# Editing a minibinder against a bacterial ester cyclase

The surface that the binder covers on this bacterial ester cyclase consists mainly of β-strands, whose exposed nonpolar side chains form a patch bordered by polar and charged residues. The binder, a helical protein of 74 residues, lays its first and third helices across it.

Target sequence: MSSNLEGNKALGRRFFAAIESGNFSVFDEIVTQDYDDHLAGQGRGREALKQYFAGLHSAFADLKLPISAIVAEGDQVAVLNAVRGTHKGDFAGVKATGREINTMAFRLYRIENGHLAEHWEVADFSTLMQQLQG

Starting binder sequence: MREEVRKKIDEILKRLKRKLITGEVSEEELDEIREEIRKLYREAKKVDEEAVQQAILLAALARFVEIKKRELEQ

Predicted structure:
């Protein structure tokens, strides 16, 4: 039980490292094929997730997602992370501004057989948009 | 109504984010926040499903704050 919780946290950390590095082939090992993402506008599935983060790397240079807190319980992992980078491409209808972003999101993942299977998010989108608009 | 619910979501999220990082919260304060979330949930039901989803997620965040607190207390 406790080893399962530490394993689930390690899975979350590995996922975020893969996002930061842009090594999305790692998702084939740690994300379910039918990954159920409740983020509005997000396509379902592992391949859609790869496309989303590829887009994020295209929009933001030097993308960093530092984990401020990570907590596991049962089959769930909660992550509080910062989102940092330089706005170099289109994002949410906003053309590159060159501005730095530093915002935060709370993310909840359900884990299934050692794979991330489902995701919910509450993000500080207003701070992000304020930073992009000056 | 949507603006008021969004503002409350942001307020609760900011309070809980700090507590998730530190694990420092009294049981009384956590109970107060959970009651605020229950009220928010009832208001969110009058707005839309996205607002309801976010209220539910704030409840999950409060639960994980409690777990973090227990982890630090060993």
């Amino acid at each position: 039980m406790s080893s399962n919780l530490e394993g689930n946290k390690a899975l979350g950390r590995r996922f975020f490292a893969a996002i930061e590095s842009g090594n999305f082939s790692v998702f084939d090992e740690i994300v379910t094929q039918d990954y159920d993402d409740h983020l509005a506008g997000q396509g379902r599935g592992r391949e859609a997730l790869k496309q989303y983060f590829a887009g994020l790397h295209s929009a933001f240079a030097d993308l960093k997602l530092p984990i401020s807190a990570i907590v596991a319980e049962g089959d769930q992992v909660a992550v509080l992370n910062a989102v940092r980078g330089t706005h170099k491409g289109d994002f949410a209808g906003v053309k590159a501004t060159g501005r730095e972003i530093n915002t935060m999101a709370f993310r909840l993942y359900r884990i299934e057989n050692g794979h991330l299977a489902e995701h919910w998010e509450v993000a500080d989108f207003s701070t992000l948009m304020q930073q992009l608009q000056g | 109504m949507r603006e008021e619910v969004r503002k409350k979501i942001d307020e609760i999220l900011k309070r809980l984010k700090r507590k998730l990082i530190t694990g420092e919260v009294s049981e009384e304060e956590l109970d107060e926040i959970r009651e605020e979330i229950r009220k928010l949930y009832r208001e969110a039901k009058k707005v839309d499903e996205e607002a309801v989803q976010q209220a539910i997620l704030l409840a999950a965040l409060a639960r994980f704050v409690e777990i973090k607190k227990r982890e630090l207390e060993q």

The target's patch runs from Val71 and Ala78 through Leu80 and Phe106 to Val122, with Glu73 at one edge and Asp124 at another. Nothing is measured in the laboratory: structures and outcomes alike come from a prediction model. Each round makes one edit to the best design so far and is judged against that design.

## Round 1. Gln53Arg

Arginine replaces the binder's Gln53, which rests against the target's Trp120 from helix 3. The calculation favors the edit, and it is carried forward. Arg53 hydrogen-bonds to the backbone of target His38. Elsewhere, binder Lys14 gains a salt bridge to target Asp124, and binder Lys17 and Gln54 reach target Met104 and Val122, although binder Leu57 leaves target Phe106. The benefit may owe as much to this wider adjustment as to arginine itself.

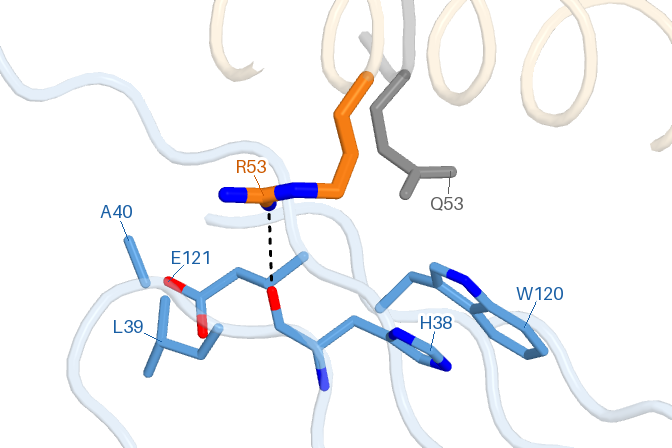
Gln53Arg, with the old side chain in gray, the new one in orange, and target residues including His38 and Trp120 in blue. The close-ups each come from a single predicted structure, whose polar contacts are dashed; the discussion ignores those that don't recur across predictions.

## Round 2. Ile21Leu

On helix 1, the binder's Ile21 touches target Ser68 and Leu80 and is changed to leucine. By the model, the result is far less likely to bind. Leucine keeps both partners, but binder Lys14 and Lys68 lose target Asp124 and Val71, respectively. Moving the side chain's branch point may shift how the whole binder sits.

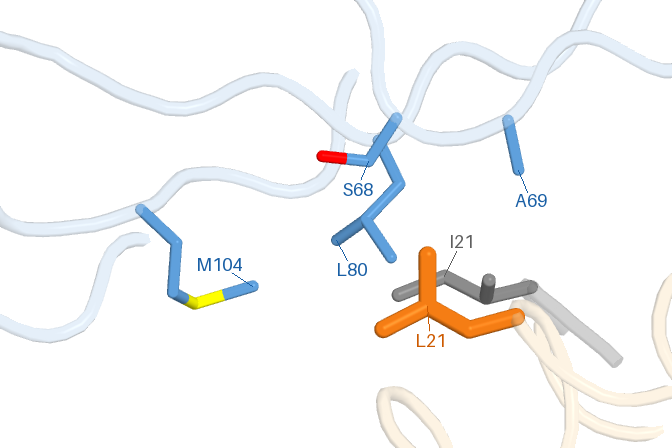
Ile21Leu beside target Ser68, Ala69, Leu80 and Met104.

## Round 3. Leu13Met

The binder's Leu13, on helix 1, lies against target Val122, Ala123 and Asp124 and becomes methionine. This edit is disfavored by the calculation. Methionine keeps Val122 and reaches target Phe106 but leaves the other two. Binder Asp10 and Lys14 lose their bonds to target Ser126 and Asp124, a loosening that apparently outweighs a new salt bridge from binder Glu71 to target Lys9.

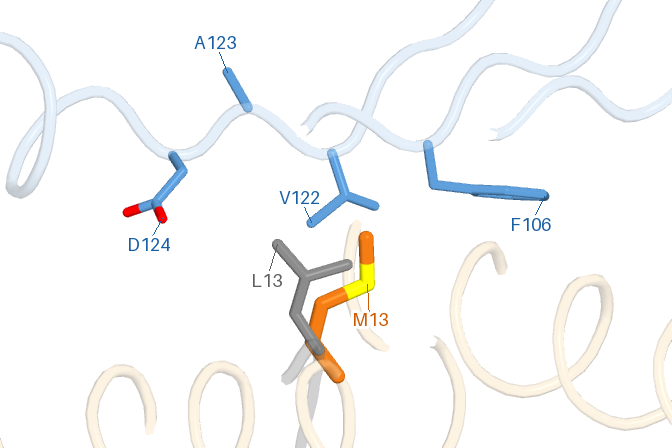
Leu13Met with target Phe106, Val122, Ala123 and Asp124.

## Round 4. Leu13Glu

Glutamate now replaces the same leucine beside the target's Val122 to Asp124. The calculation strongly disfavors it. Only Val122 stays in contact, and the neighboring bonds to target Ser126 and Asp124 again disappear. A carboxylate is probably costly next to both a nonpolar valine and a negatively charged aspartate.

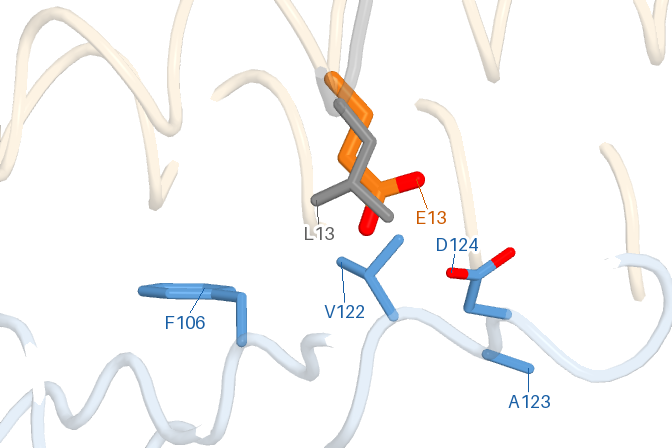
Leu13Glu near target Val122, Ala123 and Asp124.

## Round 5. Glu71Leu

Leucine is substituted for the binder's Glu71, a helix 3 residue that only grazes target Lys9, Val71 and Ala72. Binding becomes much less likely, by the model. Leucine finds no stable partner on the target. Losing an attraction to Lys9 may contribute, but such faint contacts do not explain the size of the effect.

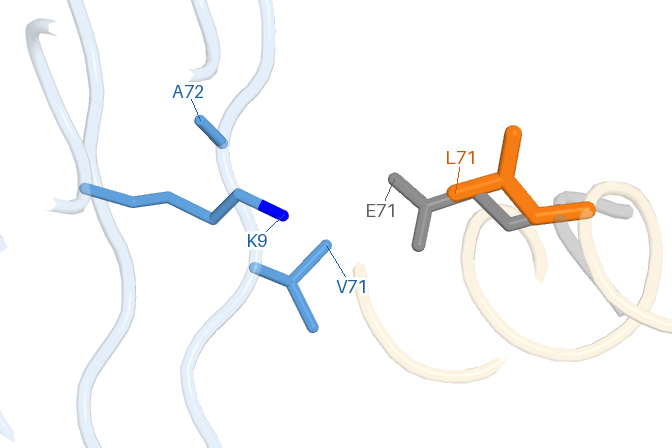
The binder's Glu71Leu edit with target Lys9, Val71 and Ala72.

## Round 6. Leu57Phe

The binder's Leu57, on helix 3, meets target Trp120, Glu121 and Val122 and is exchanged for phenylalanine. The exchange is heavily disfavored by the calculation. The model cannot place this binder reliably, so its contacts cannot be described. One possibility is that a rigid aromatic ring fits poorly between the helix and the strands.

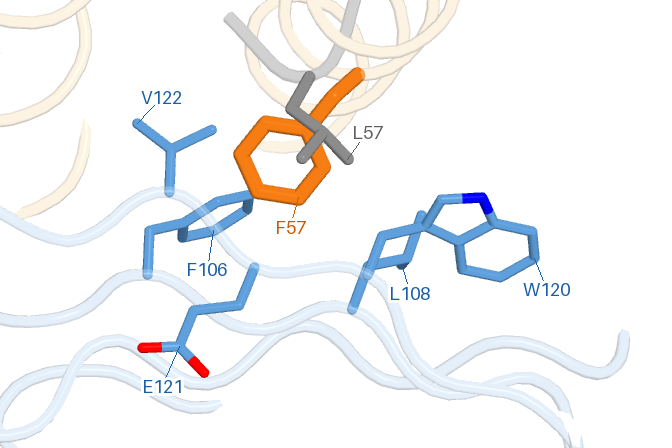
Leu57Phe with target residues including Trp120, Glu121 and Val122.

## Round 7. Lys68Ile

Farther along helix 3, the binder's Lys68 leans on target Val71 and is changed to isoleucine. The model rates this design far less likely to bind. No dependable binding arrangement emerges, leaving the cause uncertain. Lysine's flexible stem can cover a valine while its charge stays in water, which a short, branched side chain may be unable to imitate.

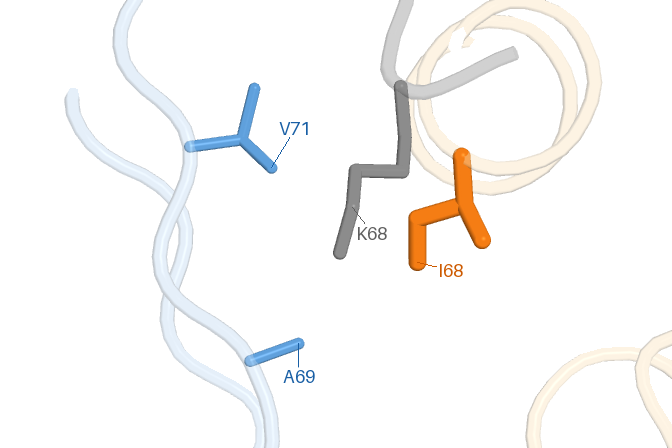
Lys68Ile alongside target Ala69 and Val71.

## Round 8. Leu20Ala

Alanine takes the place of the binder's Leu20, which contacts target Ala69 and Phe106 from helix 1. The calculation disfavors the edit by a wide margin. Alanine merely brushes target Ala69 and Leu80. Binder Phe64 picks up Phe106, while helix 3 loses other contacts, including Arg63's hydrogen bond to target Gln76. The smaller side chain probably leaves a gap that unsettles both helices.

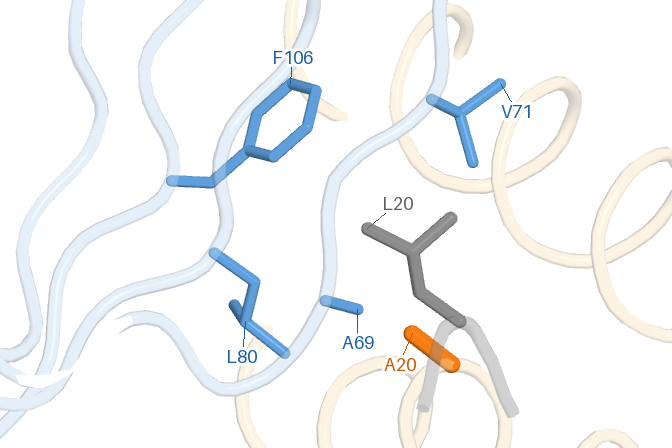
Leu20Ala facing target Ala69, Val71, Leu80 and Phe106.

## Round 9. Leu57Ile

The binder's Leu57, still against target Trp120, Glu121 and Val122, becomes isoleucine. This design is more likely to bind, by the model, and becomes the best design so far, retaining Arg53. Isoleucine preserves those contacts and adds target Phe106. Branching nearer the backbone seems to fill this site better without adding volume.

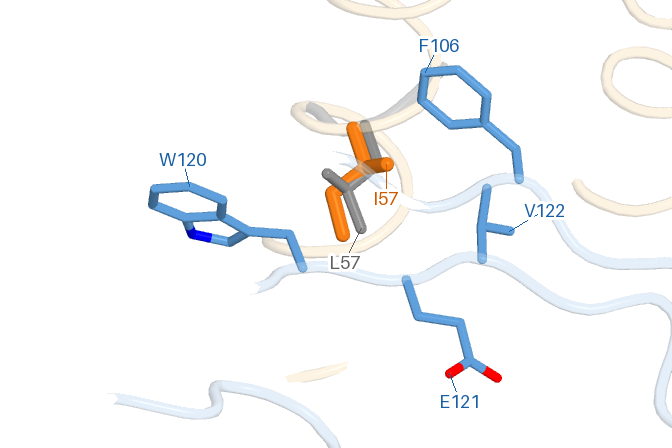
Leu57Ile among target Phe106, Trp120, Glu121 and Val122.

## Round 10. Asp10Tyr

On helix 1, the binder's Asp10 sits near the similarly charged target Asp124 and is replaced with tyrosine. The calculation disfavors the replacement. Tyrosine only skims the target from Ala123 to Ser126. Any relief from charge repulsion appears to be outweighed, perhaps because aspartate can hydrogen-bond to Ser126 whereas the ring finds no firm seat.

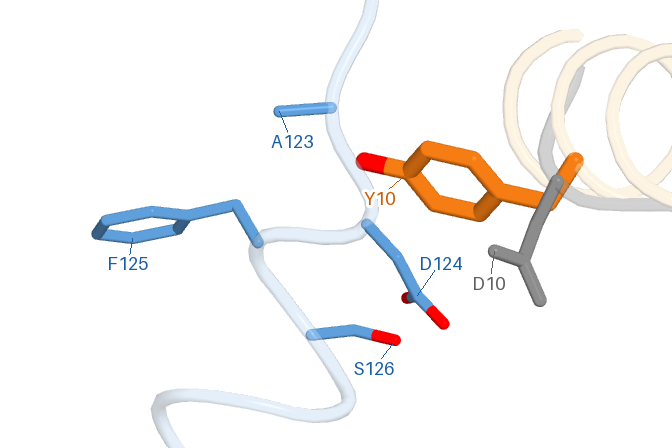
Asp10Tyr near target Ala123, Asp124, Phe125 and Ser126.

## Round 11. Leu61Met

Methionine replaces the binder's Leu61, a helix 3 residue in contact with target Phe106. Favored by the calculation, the edit joins Arg53 and Ile57 in the best design so far. Its partner is still Phe106, so the contacts alone do not explain the gain. A flexible, sulfur-containing chain may fit the aromatic ring more closely.

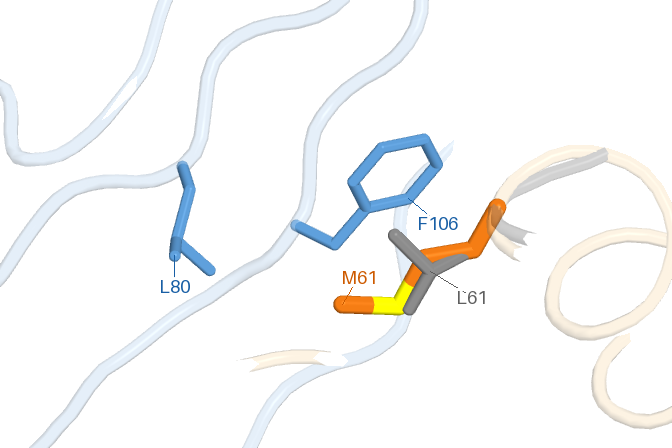
Leu61Met beside target Leu80 and Phe106.

## Round 12. Ile57Trp

The binder's Ile57, touching target Phe106 and Trp120 to Val122, is changed to tryptophan. By the model, binding is now far less likely. Tryptophan keeps these partners and adds target Leu108, but binder Leu13 loses target Met104 and Ala123, and binder Gln54 loses Val122. The large ring probably props its neighbors away from the surface, consistent with the phenylalanine result.

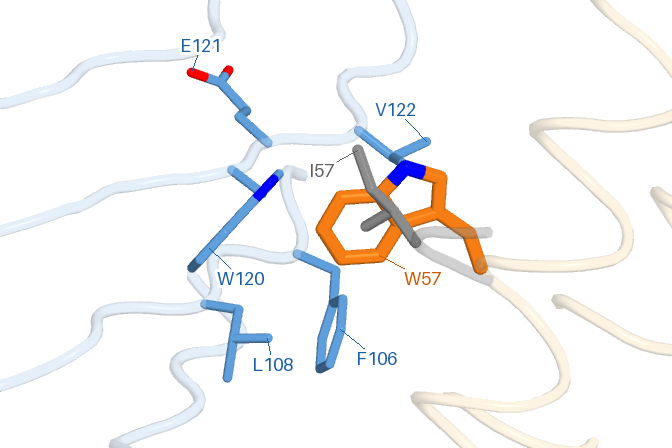
Ile57Trp with target residues including Phe106, Leu108 and Val122.

## Round 13. Leu13Tyr

Tyrosine is placed at the binder's Leu13, which now contacts target Met104 as well as Val122 to Asp124. The edit is disfavored by the calculation. Tyrosine hydrogen-bonds to the Met104 backbone, and binder Gln54 to that of target Glu121, but packing against Met104 and Ala123 is lost. Together with methionine and glutamate, this suggests that the site prefers leucine's compact, nonpolar shape.

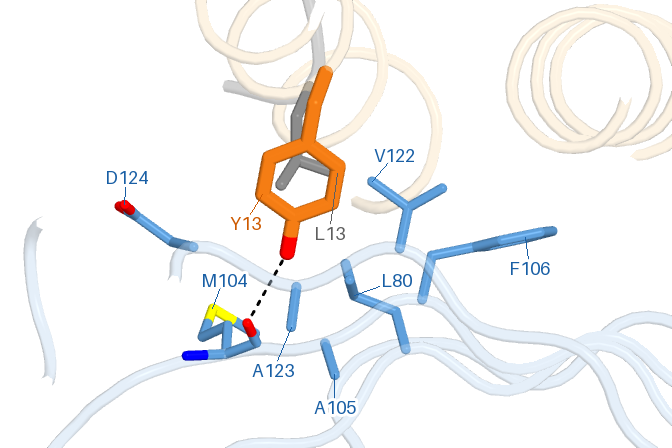
Leu13Tyr amid target residues including Met104, Val122, Ala123 and Asp124.

## Round 14. Phe64Arg

From helix 3, the binder's Phe64 spans target Val71, Ala72, Glu73, Ala78 and Leu108; here it becomes arginine. The model finds the design much less likely to bind. Arginine forms a salt bridge with Glu73 and a hydrogen bond to target Gln76, but gives up Ala72 and Leu108. Binder Gln54 and Lys68 also lose contacts. The polar bonds probably cannot repay the cost of putting a charge on nonpolar surface.

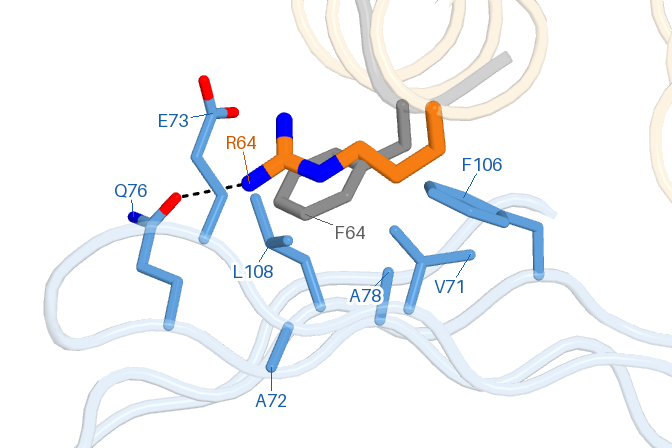
Phe64Arg with target residues including Val71, Glu73, Gln76 and Leu108.

## Round 15. Arg53Asn

Asparagine replaces the binder's Arg53, which by now makes only glancing contact with target His38. The calculation rates the two designs about equally, and arginine stays. Asparagine has no lasting target contact, while binder Gln54 gains a hydrogen bond to the backbone of target Glu121. In this setting, arginine itself appears to contribute little.

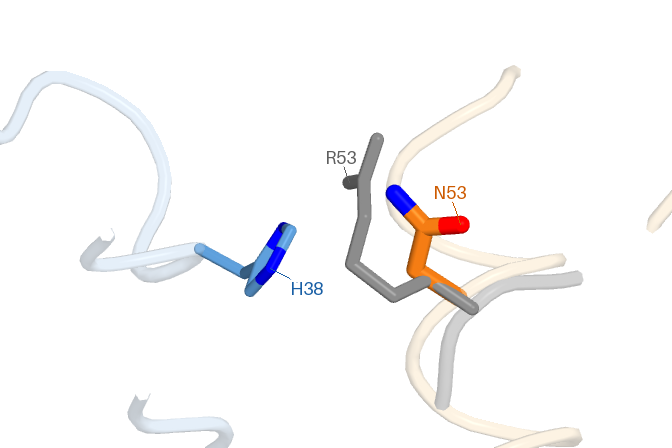
Arg53Asn and target His38.

## Round 16. Ala51Leu

The binder's Ala51, on helix 3, has no consistent partner on the target and is changed to leucine. Predicted binding is essentially unchanged, so alanine is retained. Leucine also fails to engage the target, which probably explains why its extra bulk makes little difference.

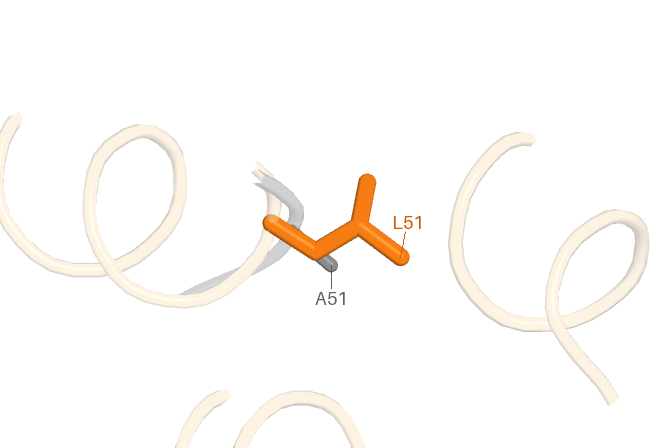
Ala51Leu, with no target residue near enough to be drawn.

## Round 17. Phe64Val

Valine is substituted for the binder's Phe64, which covers target Val71 to Glu73, Ala78 and Leu108. The calculation disfavors this edit. Valine retains Val71 and Ala78 and meets target Phe106, but no longer reaches Ala72, Glu73 or Leu108. The penalty is milder than with arginine, suggesting that both nonpolar character and breadth matter here.

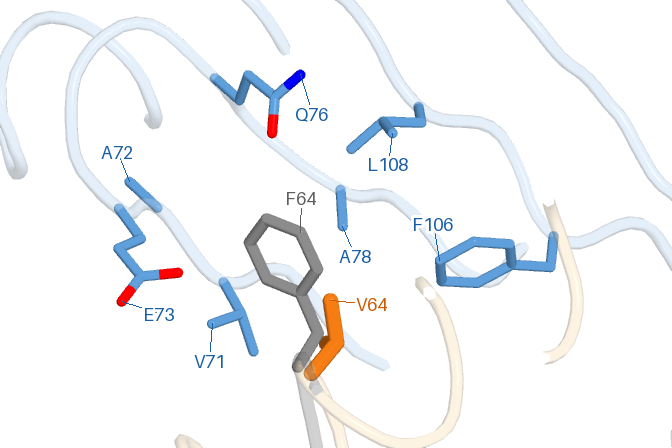
Phe64Val with target residues including Val71, Ala78, Phe106 and Leu108.

## Round 18. Lys17His

On helix 1, the binder's Lys17 lies across target Leu80 and Met104 and becomes histidine. The design is about as likely to bind as before, by the model, and lysine is kept. Histidine touches the same residues, while binder Leu20 and Arg53 gain contact with target Leu80 and His38, respectively. Covering this spot may matter more than carrying a full positive charge.

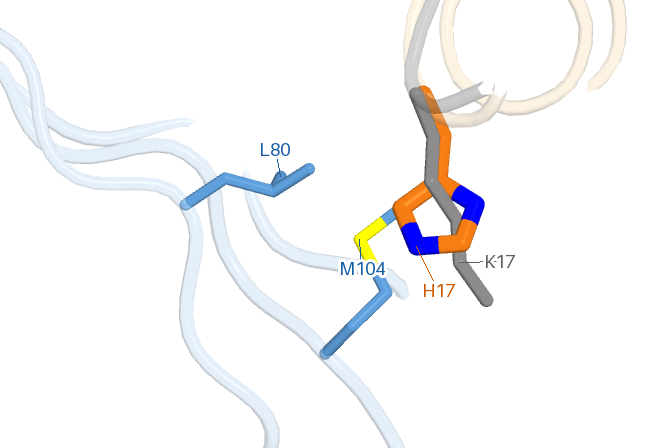
Lys17His against target Leu80 and Met104.

## The resulting design and what the target asks of a binder

The best design overall is that of round 11, carrying Gln53Arg, Leu57Ile and Leu61Met. By the model, it is far more likely to bind than the starting design, and its interface is predicted with confidence.

Final binder sequence: MREEVRKKIDEILKRLKRKLITGEVSEEELDEIREEIRKLYREAKKVDEEAVRQAIILAAMARFVEIKKRELEQ

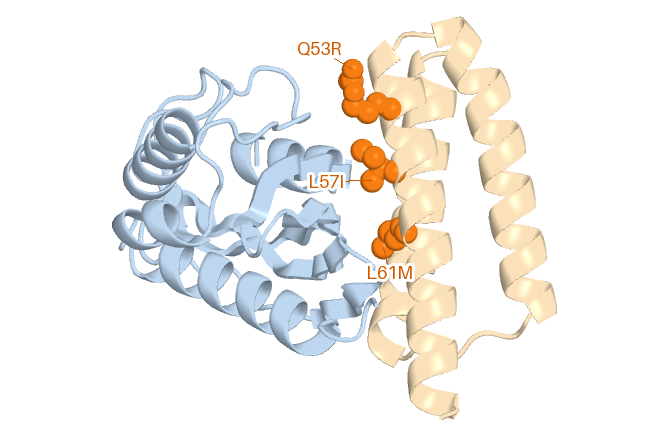
The final complex, with the target in pale blue, the binder in pale orange, and side chains that differ from the start as orange spheres.

The predictions favor a closely fitted nonpolar center, in which binder Leu20, Ile57 and Met61 converge on target Phe106. Position 20 needs more bulk than alanine, position 57 suits a β-branched aliphatic chain, and position 61 prefers methionine to leucine. Around them, the calculation favors leucine at 13 against target Val122, isoleucine at 21 against target Ser68 and Leu80, and a broad aromatic ring at 64 between target Val71 and Leu108.

At the rim, the predictions favor keeping binder Asp10, Lys68 and Glu71, which in the final model meet target Ser126, Val71 and Lys9, respectively. Binder Arg63 pairs with target Glu73, although no edit tests it. Binder positions 17, 51 and 53 tolerate histidine, leucine and asparagine, respectively. The edits to avoid, according to the model, are aromatic rings at 57, charges at 13 or 64, smaller side chains at 20 or 64, and hydrophobic replacements at 10, 68 or 71.